Designing a nanobody against MSS4

The target was MSS4, a guanine nucleotide exchange factor, from bats of the family Vespertilionidae.

Target sequence: MEPAAPRDELVSAEGRNRKAVLCQRCGSRVLQPGTALFSRRQLFLPSMRKKPALAEGSSPEGDLLQEHWLVEDMFIFENVGFTKDVGNVKFLVCADCEIGPIGWHCLDDKNSFYVALERVSHE

Starting nanobody: QVQLQESGGGLVQAGGSLRLSCTYSGQTSGILMFGWFRQAPGKERETVATIMVSTGLTQYADAVKGRFTISRDNAKDTVYLEMNSLKPEDTAVYYCASKVRRRGEPSYINWGQGTQVTVSS

A model of the two together, with the target as the first chain:
Amino acid sequence: MEPAAPRDELVSAEGRNRKAVLCQRCGSRVLQPGTALFSRRQLFLPSMRKKPALAEGSSPEGDLLQEHWLVEDMFIFENVGFTKDVGNVKFLVCADCEIGPIGWHCLDDKNSFYVALERVSHE
Amino acid sequence: QVQLQESGGGLVQAGGSLRLSCTYSGQTSGILMFGWFRQAPGKERETVATIMVSTGLTQYADAVKGRFTISRDNAKDTVYLEMNSLKPEDTAVYYCASKVRRRGEPSYINWGQGTQVTVSS
């Protein structure tokens, strides 16, 4: 059985975000409508907290998330920040309130930035 | 508002090098990132390189990776694009841009006037 209806409200025929992408905590804009691509990819994101430090040697709790907004040009982002490197990954956070991780970026794949649908709101 | 002024363009032979400069001024406290863009005749403007102010994280278009370097000198209020191993297909008008965030409001982009780079074969 496949879920379909909720994604039609969020994803255009071209695979783009129909709505603005916002921080769940403070409402700051992360992405304008139409600027990202819907992508299914299994990525682990640590649990949301303010100013995630994500030090090496720690095994933090988190979620395996399946649905993301893919951004291929970093210049498209509105209010996003990045954590320090965690291995070959940087996590994305809200630039205004610093809550996160809301997203994921592999340093070896320079043209792919992911924002998790479950970690943001859409309006 | 942010003002941007490019310089350093010109004519260069293939394989040559140029450094573009972008001096920024005005209300610069809200700048999230800078970018270099280019537009060749009959083509759409495309991103060349981006630098995030807060972290220094950079991103490059595939066509320029390994040949171009974006950097920022905070003391001189200047962003650079160092271009090496230039090819005729790099010929374009190059624009500096800043993405300016405003708390609680949508961001906006300021553009420079552009500087012509011509790479002869």
């Amino acid at each position: 059985m496949e879920p379909a209806a909720p994604r039609d409200e969020l994803v255009s025929a071209e695979g783009r975000n129909r709505k603005a992408v916002l921080c769940q905590r403070c409402g700051s804009r992360v992405l304008q409508p139409g600027t990202a691509l819907f992508s299914r990819r299994q990525l682990f994101l640590p649990s949301m907290r303010k100013k995630p430090a994500l030090a090496e040697g720690s095994s933090p709790e988190g979620d395996l998330l399946q649905e993301h907004w893919l951004v291929e040009d970093m210049f498209i982002f509105e209010n996003v920040g990045f954590t320090k490197d965690v291995g070959n990954v940087k996590f994305l956070v809200c630039a205004d309130c610093e809550i996160g991780p809301i997203g994921w970026h592999c340093l070896d794949d320079k043209n792919s930035f992911y924002v998790a649908l479950e970690r943001v709101s859409h309006e | 508002q942010v003002q941007l002024q490019e310089s350093g363009g010109g004519l260069v032979q293939a394989g040559g090098s140029l450094r573009l400069s972008c001096t920024y001024s005005g209300q610069t406290s809200g700048i999230l990132m800078f970018g270099w863009f280019r537009q060749a005749p009959g083509k759409e403007r495309e991103t060349v390189a981006t630098i995030m102010v807060s972290t220094g994280l950079t991103q490059y278009a595939d066509a320029v990776k390994g040949r171009f370097t974006i950097s920022r000198d905070n003391a001189k209020d200047t962003v650079y694009l160092e271009m090496n191993s230039l090819k005729p297909e790099d010929t374009a008008v190059y624009y500096c841009a800043s993405k300016v965030r405003r708390r609680g409001e949508p961001s906006y982009i300021n553009w420079g006037q552009g500087t012509q780079v011509t790479v002869s074969s």

The site centered on target residues E72 to N79, where hydrophobic M74 and F75 lie among acidic side chains, with F82, K90, D96, N111 and F113 nearby. All structures and changes in binding were predicted by computer, not measured in the lab. Numbering is sequential along each chain rather than by an antibody scheme, and every mutation was in the binder. The reference was the best design so far, initially the starting nanobody.

Trial 1 made L57I, R101K and R103G. L57 in CDR2 had packed on target M74, F82 and K90; in CDR3, R101 had formed a salt bridge with target D96, which R103 only grazed. The predicted hold was looser than the reference's. I57 and K101 kept the old contacts, which left the decline unexplained.

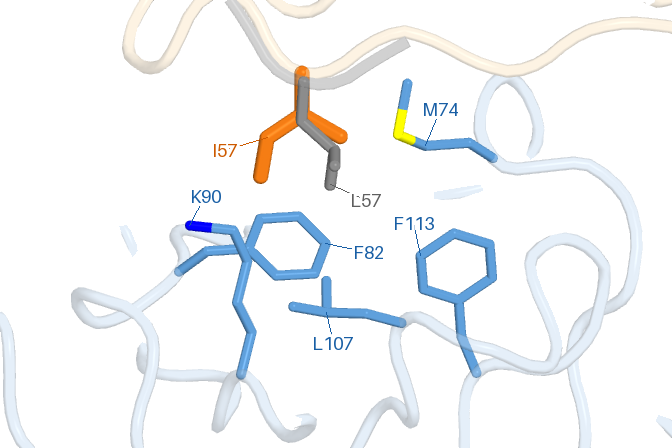
L57I near target M74, F82 and K90, with the old side chain gray, the new one orange and target residues blue. Here and below, any dashes link polar atoms that lie close in one sampled model; the discussion ignores those that don't recur across predictions.

Trial 2 made M33Q, K99D and R101V. M33 in CDR1 had packed on target M74 and F75. K99 in CDR3 had hydrogen-bonded to the target's F75–F77 backbone and paired with its E78, as R101 had with its D96. The modelled variant fell far short of the reference and found no reliable pose. Removing two positive charges and adding a negative one probably suited this acidic patch poorly.

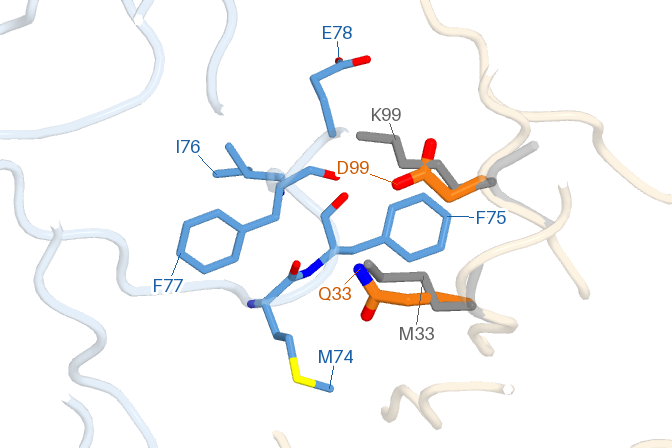
K99D and M33Q near target M74–E78, overlaid on the earlier pose.

Trial 3 made L32P, M52P and S107D. L32 had packed on target E78 and M52 on target M74 and F82, while S107 had hydrogen-bonded to that same E78. Predicted affinity dropped steeply. The prolines gave up the E78 and F82 packing, and D107 brought a like charge beside target E78, which may have repelled it.

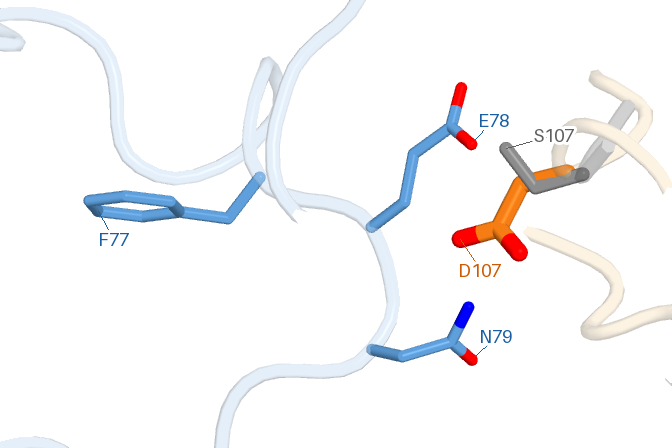
S107D near target F77, E78 and N79.

Trial 4 made F34Y, G35D and S98L, at positions that had only brushed target F75. The complex was expected to be much weaker. No dependable pose emerged; larger side chains may have crowded the nanobody's own fold.

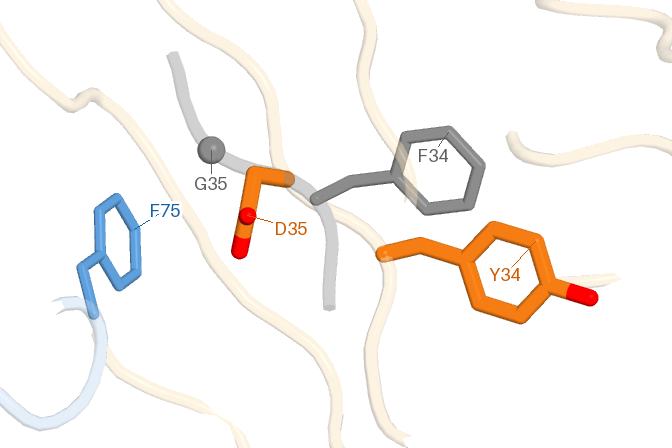
G35D and F34Y near target F75.

Trial 5 made Q59H, K99W and S107Y. Q59 in CDR2 had hydrogen-bonded to target N111 and the backbone of target E72, M74 and K110; K99 and S107 had held target E78. These mutations rendered the binder far less potent in the prediction, with no convincing pose. Rigid rings probably could not reproduce those polar contacts.

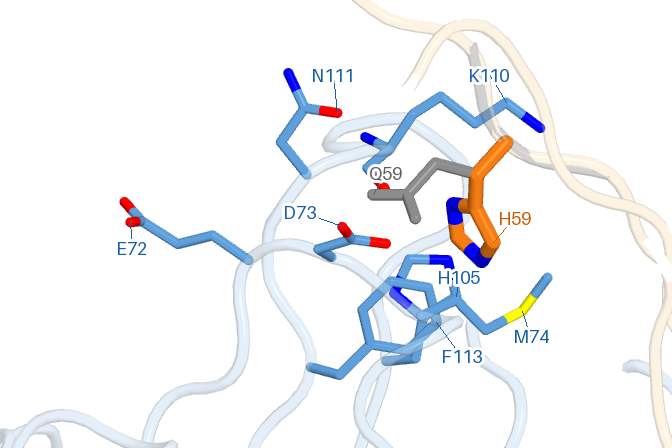
Q59H near target E72, M74, K110 and N111, overlaid on the earlier pose.

Trial 6 made T58P, S107N and I109M. T58 had grazed target M74, S107 had bonded to target E78, and I109 had packed on target F75. The prediction classed the set as strongly affinity-reducing. N107 and M109 kept their partners, but binder T50 lost target M74 and binder L57 lost target K90, perhaps because proline distorted CDR2.

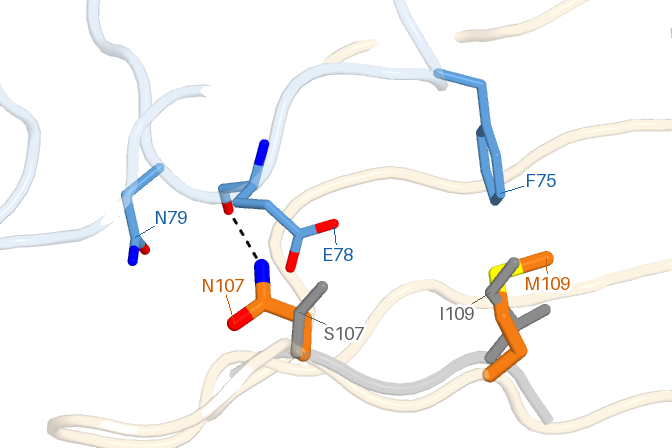
S107N and I109M near target F75, E78 and N79.

Trial 7 made Q59N, K99R and S107R. Q59 had bonded around target M74 and N111, K99 to the target's F75–F77 backbone and E78, and S107 also to E78. The predicted hold tightened, and this design became the reference. N59 kept the hydrogen bonds, R99 packed along target F75, F77 and E78, and R107 reached target S28 and formed a salt bridge with target D96. The arginines' reach and charge plausibly helped, though no mutation was tested alone.

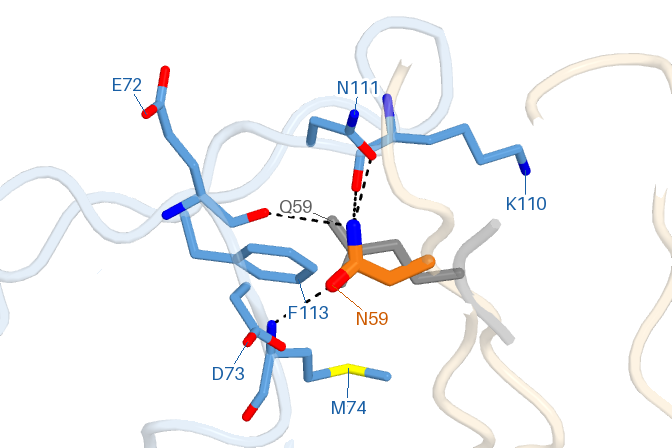
Q59N near target E72, M74, K110 and N111.

Trial 8 made N59Q, P106G and R107T. N59 had bonded around target M74 and N111, P106 had no steady contact, and R107 had spanned target S28, E78, N79 and D96. The modelled variant outbound the reference and replaced it, carrying R99 forward. Q59 regained packing on target D73 and F113, the G106 backbone bonded to target N79, and T107 hydrogen-bonded to target E78. Glycine may have let CDR3 settle closer, and the R107 salt bridge appeared dispensable.

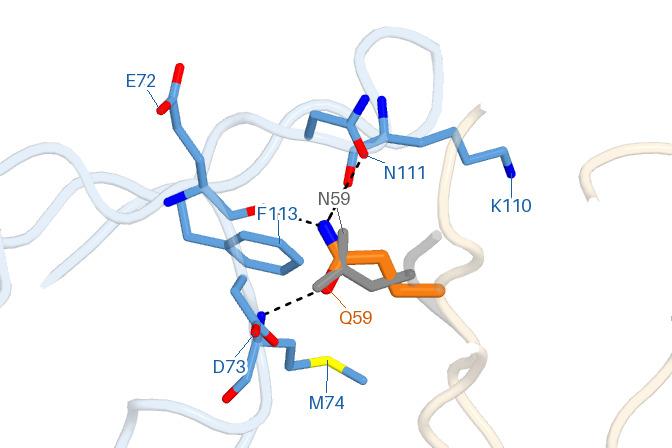
N59Q near target D73, M74, N111 and F113.

Trial 9 made L57Y, Q59G and G104D. L57 had packed on target M74, F82 and K90, Q59 had supplied its hydrogen bonds, and G104 had skimmed target G27, S28 and D96. Predicted affinity fell relative to the reference. Y57 additionally reached target H105, L107 and F113, but G59 lost the glutamine's bonds and D104 made no steady contact. The extra packing apparently could not compensate.

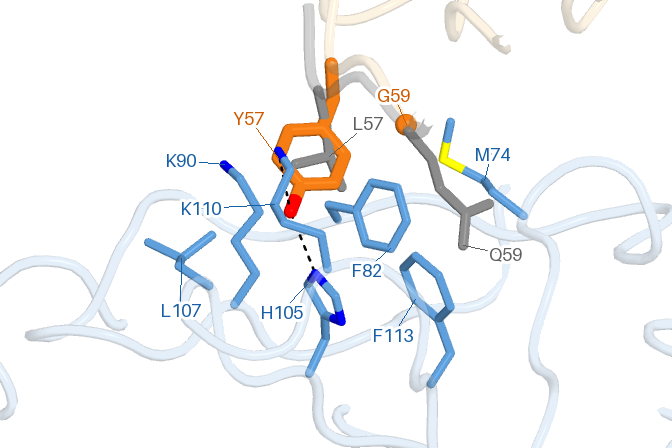
L57Y and Q59G near target M74, F82, H105 and F113.

Trial 10 made T50F, T55W and G104L. In CDR2, T50 had packed on target M74 and F75, and T55 on target F82; G104 had lain lightly against the target. The complex was expected to weaken. F50 added packing on target D73, but binder T47 lost its hydrogen bond there, possibly displaced by the ring. W55 shifted to target T83 and K84.

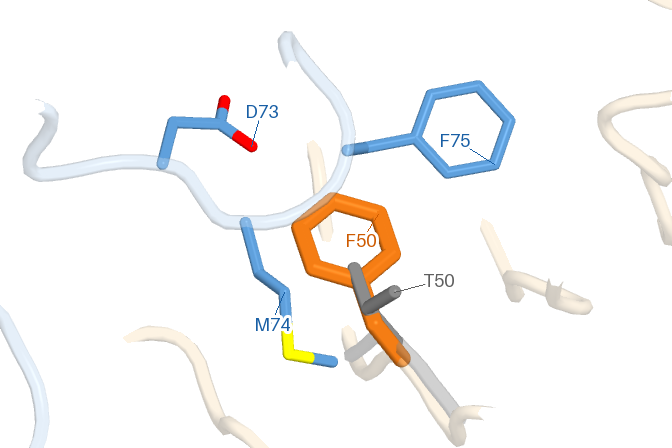
T50F near target D73, M74 and F75.

Trial 11 made T50L, R101Y and T107L. T50 had packed on target M74 and F75, R101 had paired with target D96, and T107 had bonded to target E78. The binder was predicted to be far less potent, without a credible pose. Taking polar partners from both acids was a likely cause.

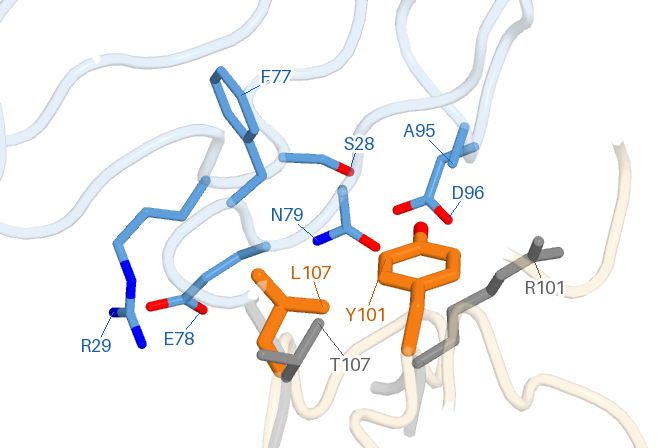
R101Y and T107L near target E78, N79 and D96, overlaid on the earlier pose.

Trial 12 made F34Y, G35D and I109T. F34 and G35 had brushed target F75, and I109 had packed on it. The set was classed as severely reducing predicted affinity, and gave no reliable pose. The recurrence from trial 4 cast suspicion on the shared pair, perhaps through a charge buried near target F75.

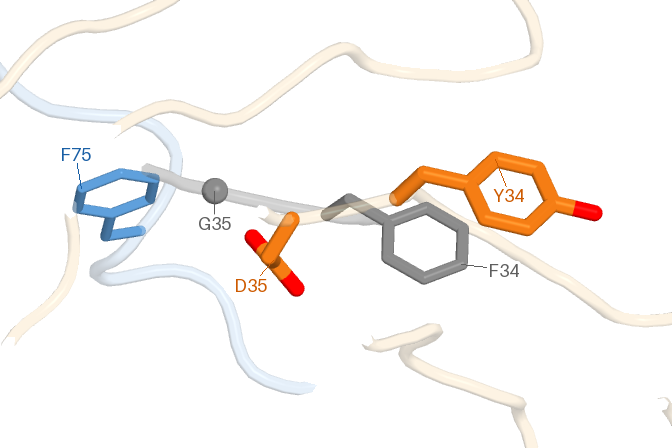
G35D and F34Y beside target F75.

Trial 13 made M33L, L57R and S98D. M33 had packed on target F75 and F77, L57 on target M74, F82 and K90, and S98 had grazed target F75. The predicted hold was much looser, and the pose uncertain. New charges beside hydrophobic surface, one also near target K90, may have been responsible.

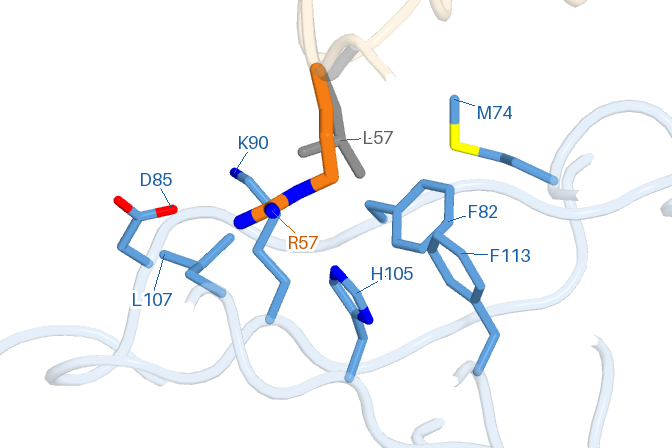
L57R near target M74, F82 and K90, overlaid on the earlier pose.

Trial 14 made F34R, T50A and R99N. F34 had brushed target F75, T50 had packed on target M74 and F75, and R99 had lain along target F75, F77 and E78. The modelled variant greatly underperformed the reference. N99 kept the backbone bonds but no longer packed on target F77 or E78, and A50 lost target M74. Shorter side chains probably left gaps, and R34 may have disturbed the fold.

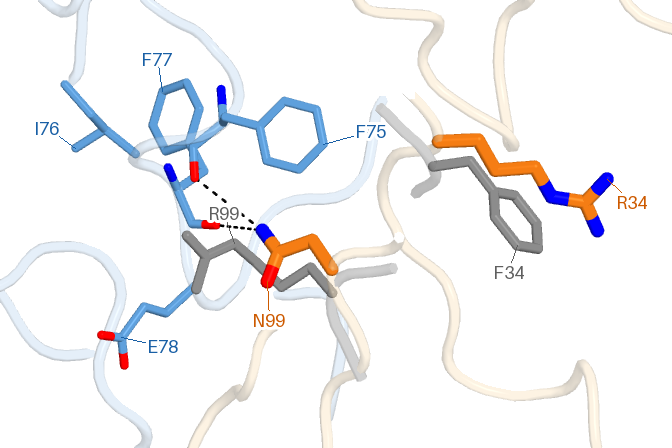
R99N and F34R near target F75–E78.

Trial 15 made R99K, R103H and T107G. R99 had packed on target F75, F77 and E78, R103 had grazed target D96, and T107 had bonded to target E78. Predicted affinity declined. K99 packed only on target F75, G107 kept just its backbone bond, and binder G106 lost target N79. A thinner grip around E78 was the likely reason.

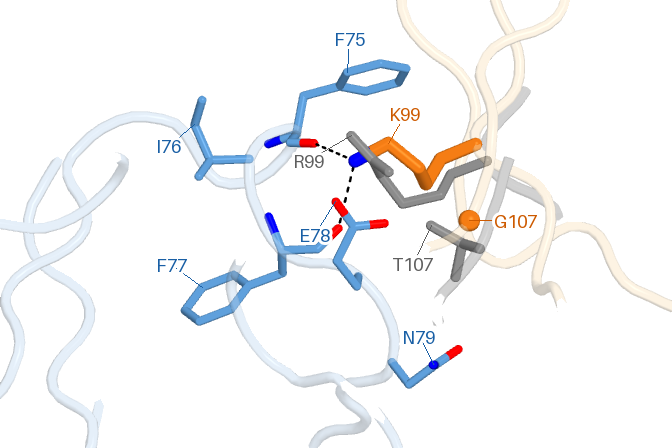
R99K and T107G near target F75–N79.

Trial 16 made R99L, R101K and G104Y. R99 had bonded to the backbone of target F75 and F77, R101 had paired with target D96, and G104 had skimmed it. The complex was expected to be far weaker, and no trustworthy pose appeared. A leucine side chain cannot donate hydrogen bonds, which probably contributed.

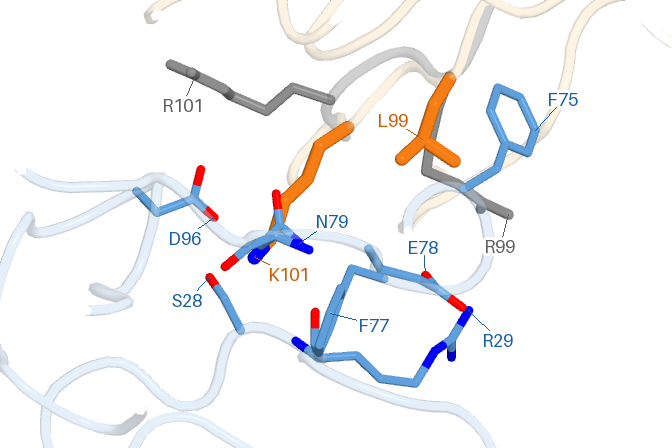
R101K and R99L near target F75, E78 and D96, overlaid on the earlier pose.

Trial 17 made Q59Y, R99Y and G106D. Q59 and R99 had both bonded to the target's backbone, and G106 to target N79. The binder came out far less potent in the prediction, with no settled pose. As in trial 5, rings at 59 and 99 probably disrupted both sets of bonds.

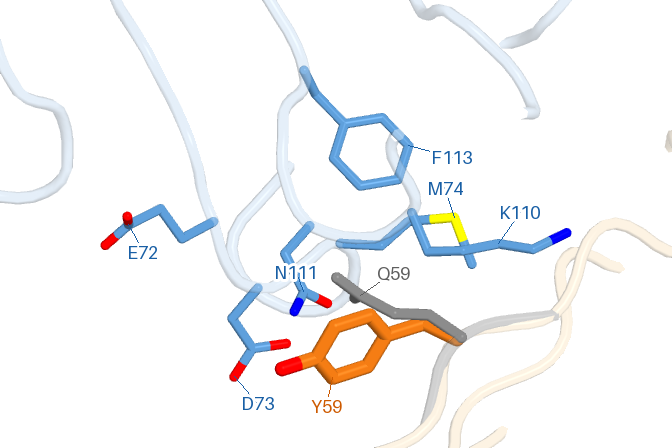
Q59Y near target E72, M74, K110 and N111, overlaid on the earlier pose.

The best design came from trial 8 and differed from the start by K99R, P106G and S107T. It was predicted to bind far better than the start, with a confidently modelled interface.

Final sequence: QVQLQESGGGLVQAGGSLRLSCTYSGQTSGILMFGWFRQAPGKERETVATIMVSTGLTQYADAVKGRFTISRDNAKDTVYLEMNSLKPEDTAVYYCASRVRRRGEGTYINWGQGTQVTVSS

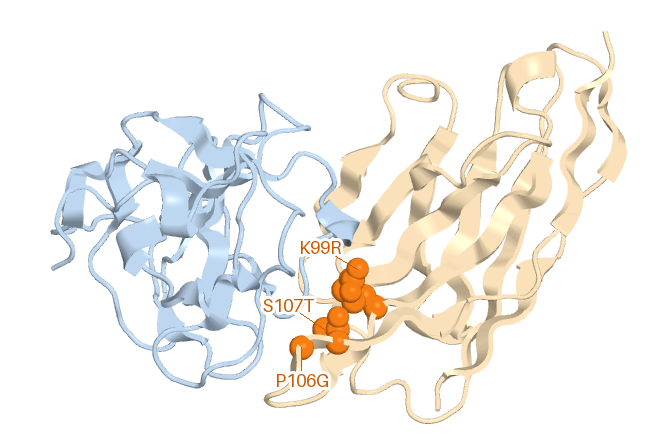
The final complex, with the target pale blue, the binder pale orange and side chains that differ from the start as orange spheres.

The predictions favored covering target M74, F75 and F82 with binder M33, F37, T50, M52, L57 and I109, and ringing that packing with polar contacts. They favored an amide at binder 59, preferably glutamine, and arginine at 99, both bonding to the target's backbone. In the rest of CDR3 they favored R101 against target D96, glycine at 106 beside target N79, and a small hydroxyl side chain at 107 for target E78. Because mutations came in groups, individual effects remained inferences, but the predictions argued against acids near target E78, rings at binder 59 or 99, prolines in CDR2, and added bulk or charge at binder 34, 35 and 98.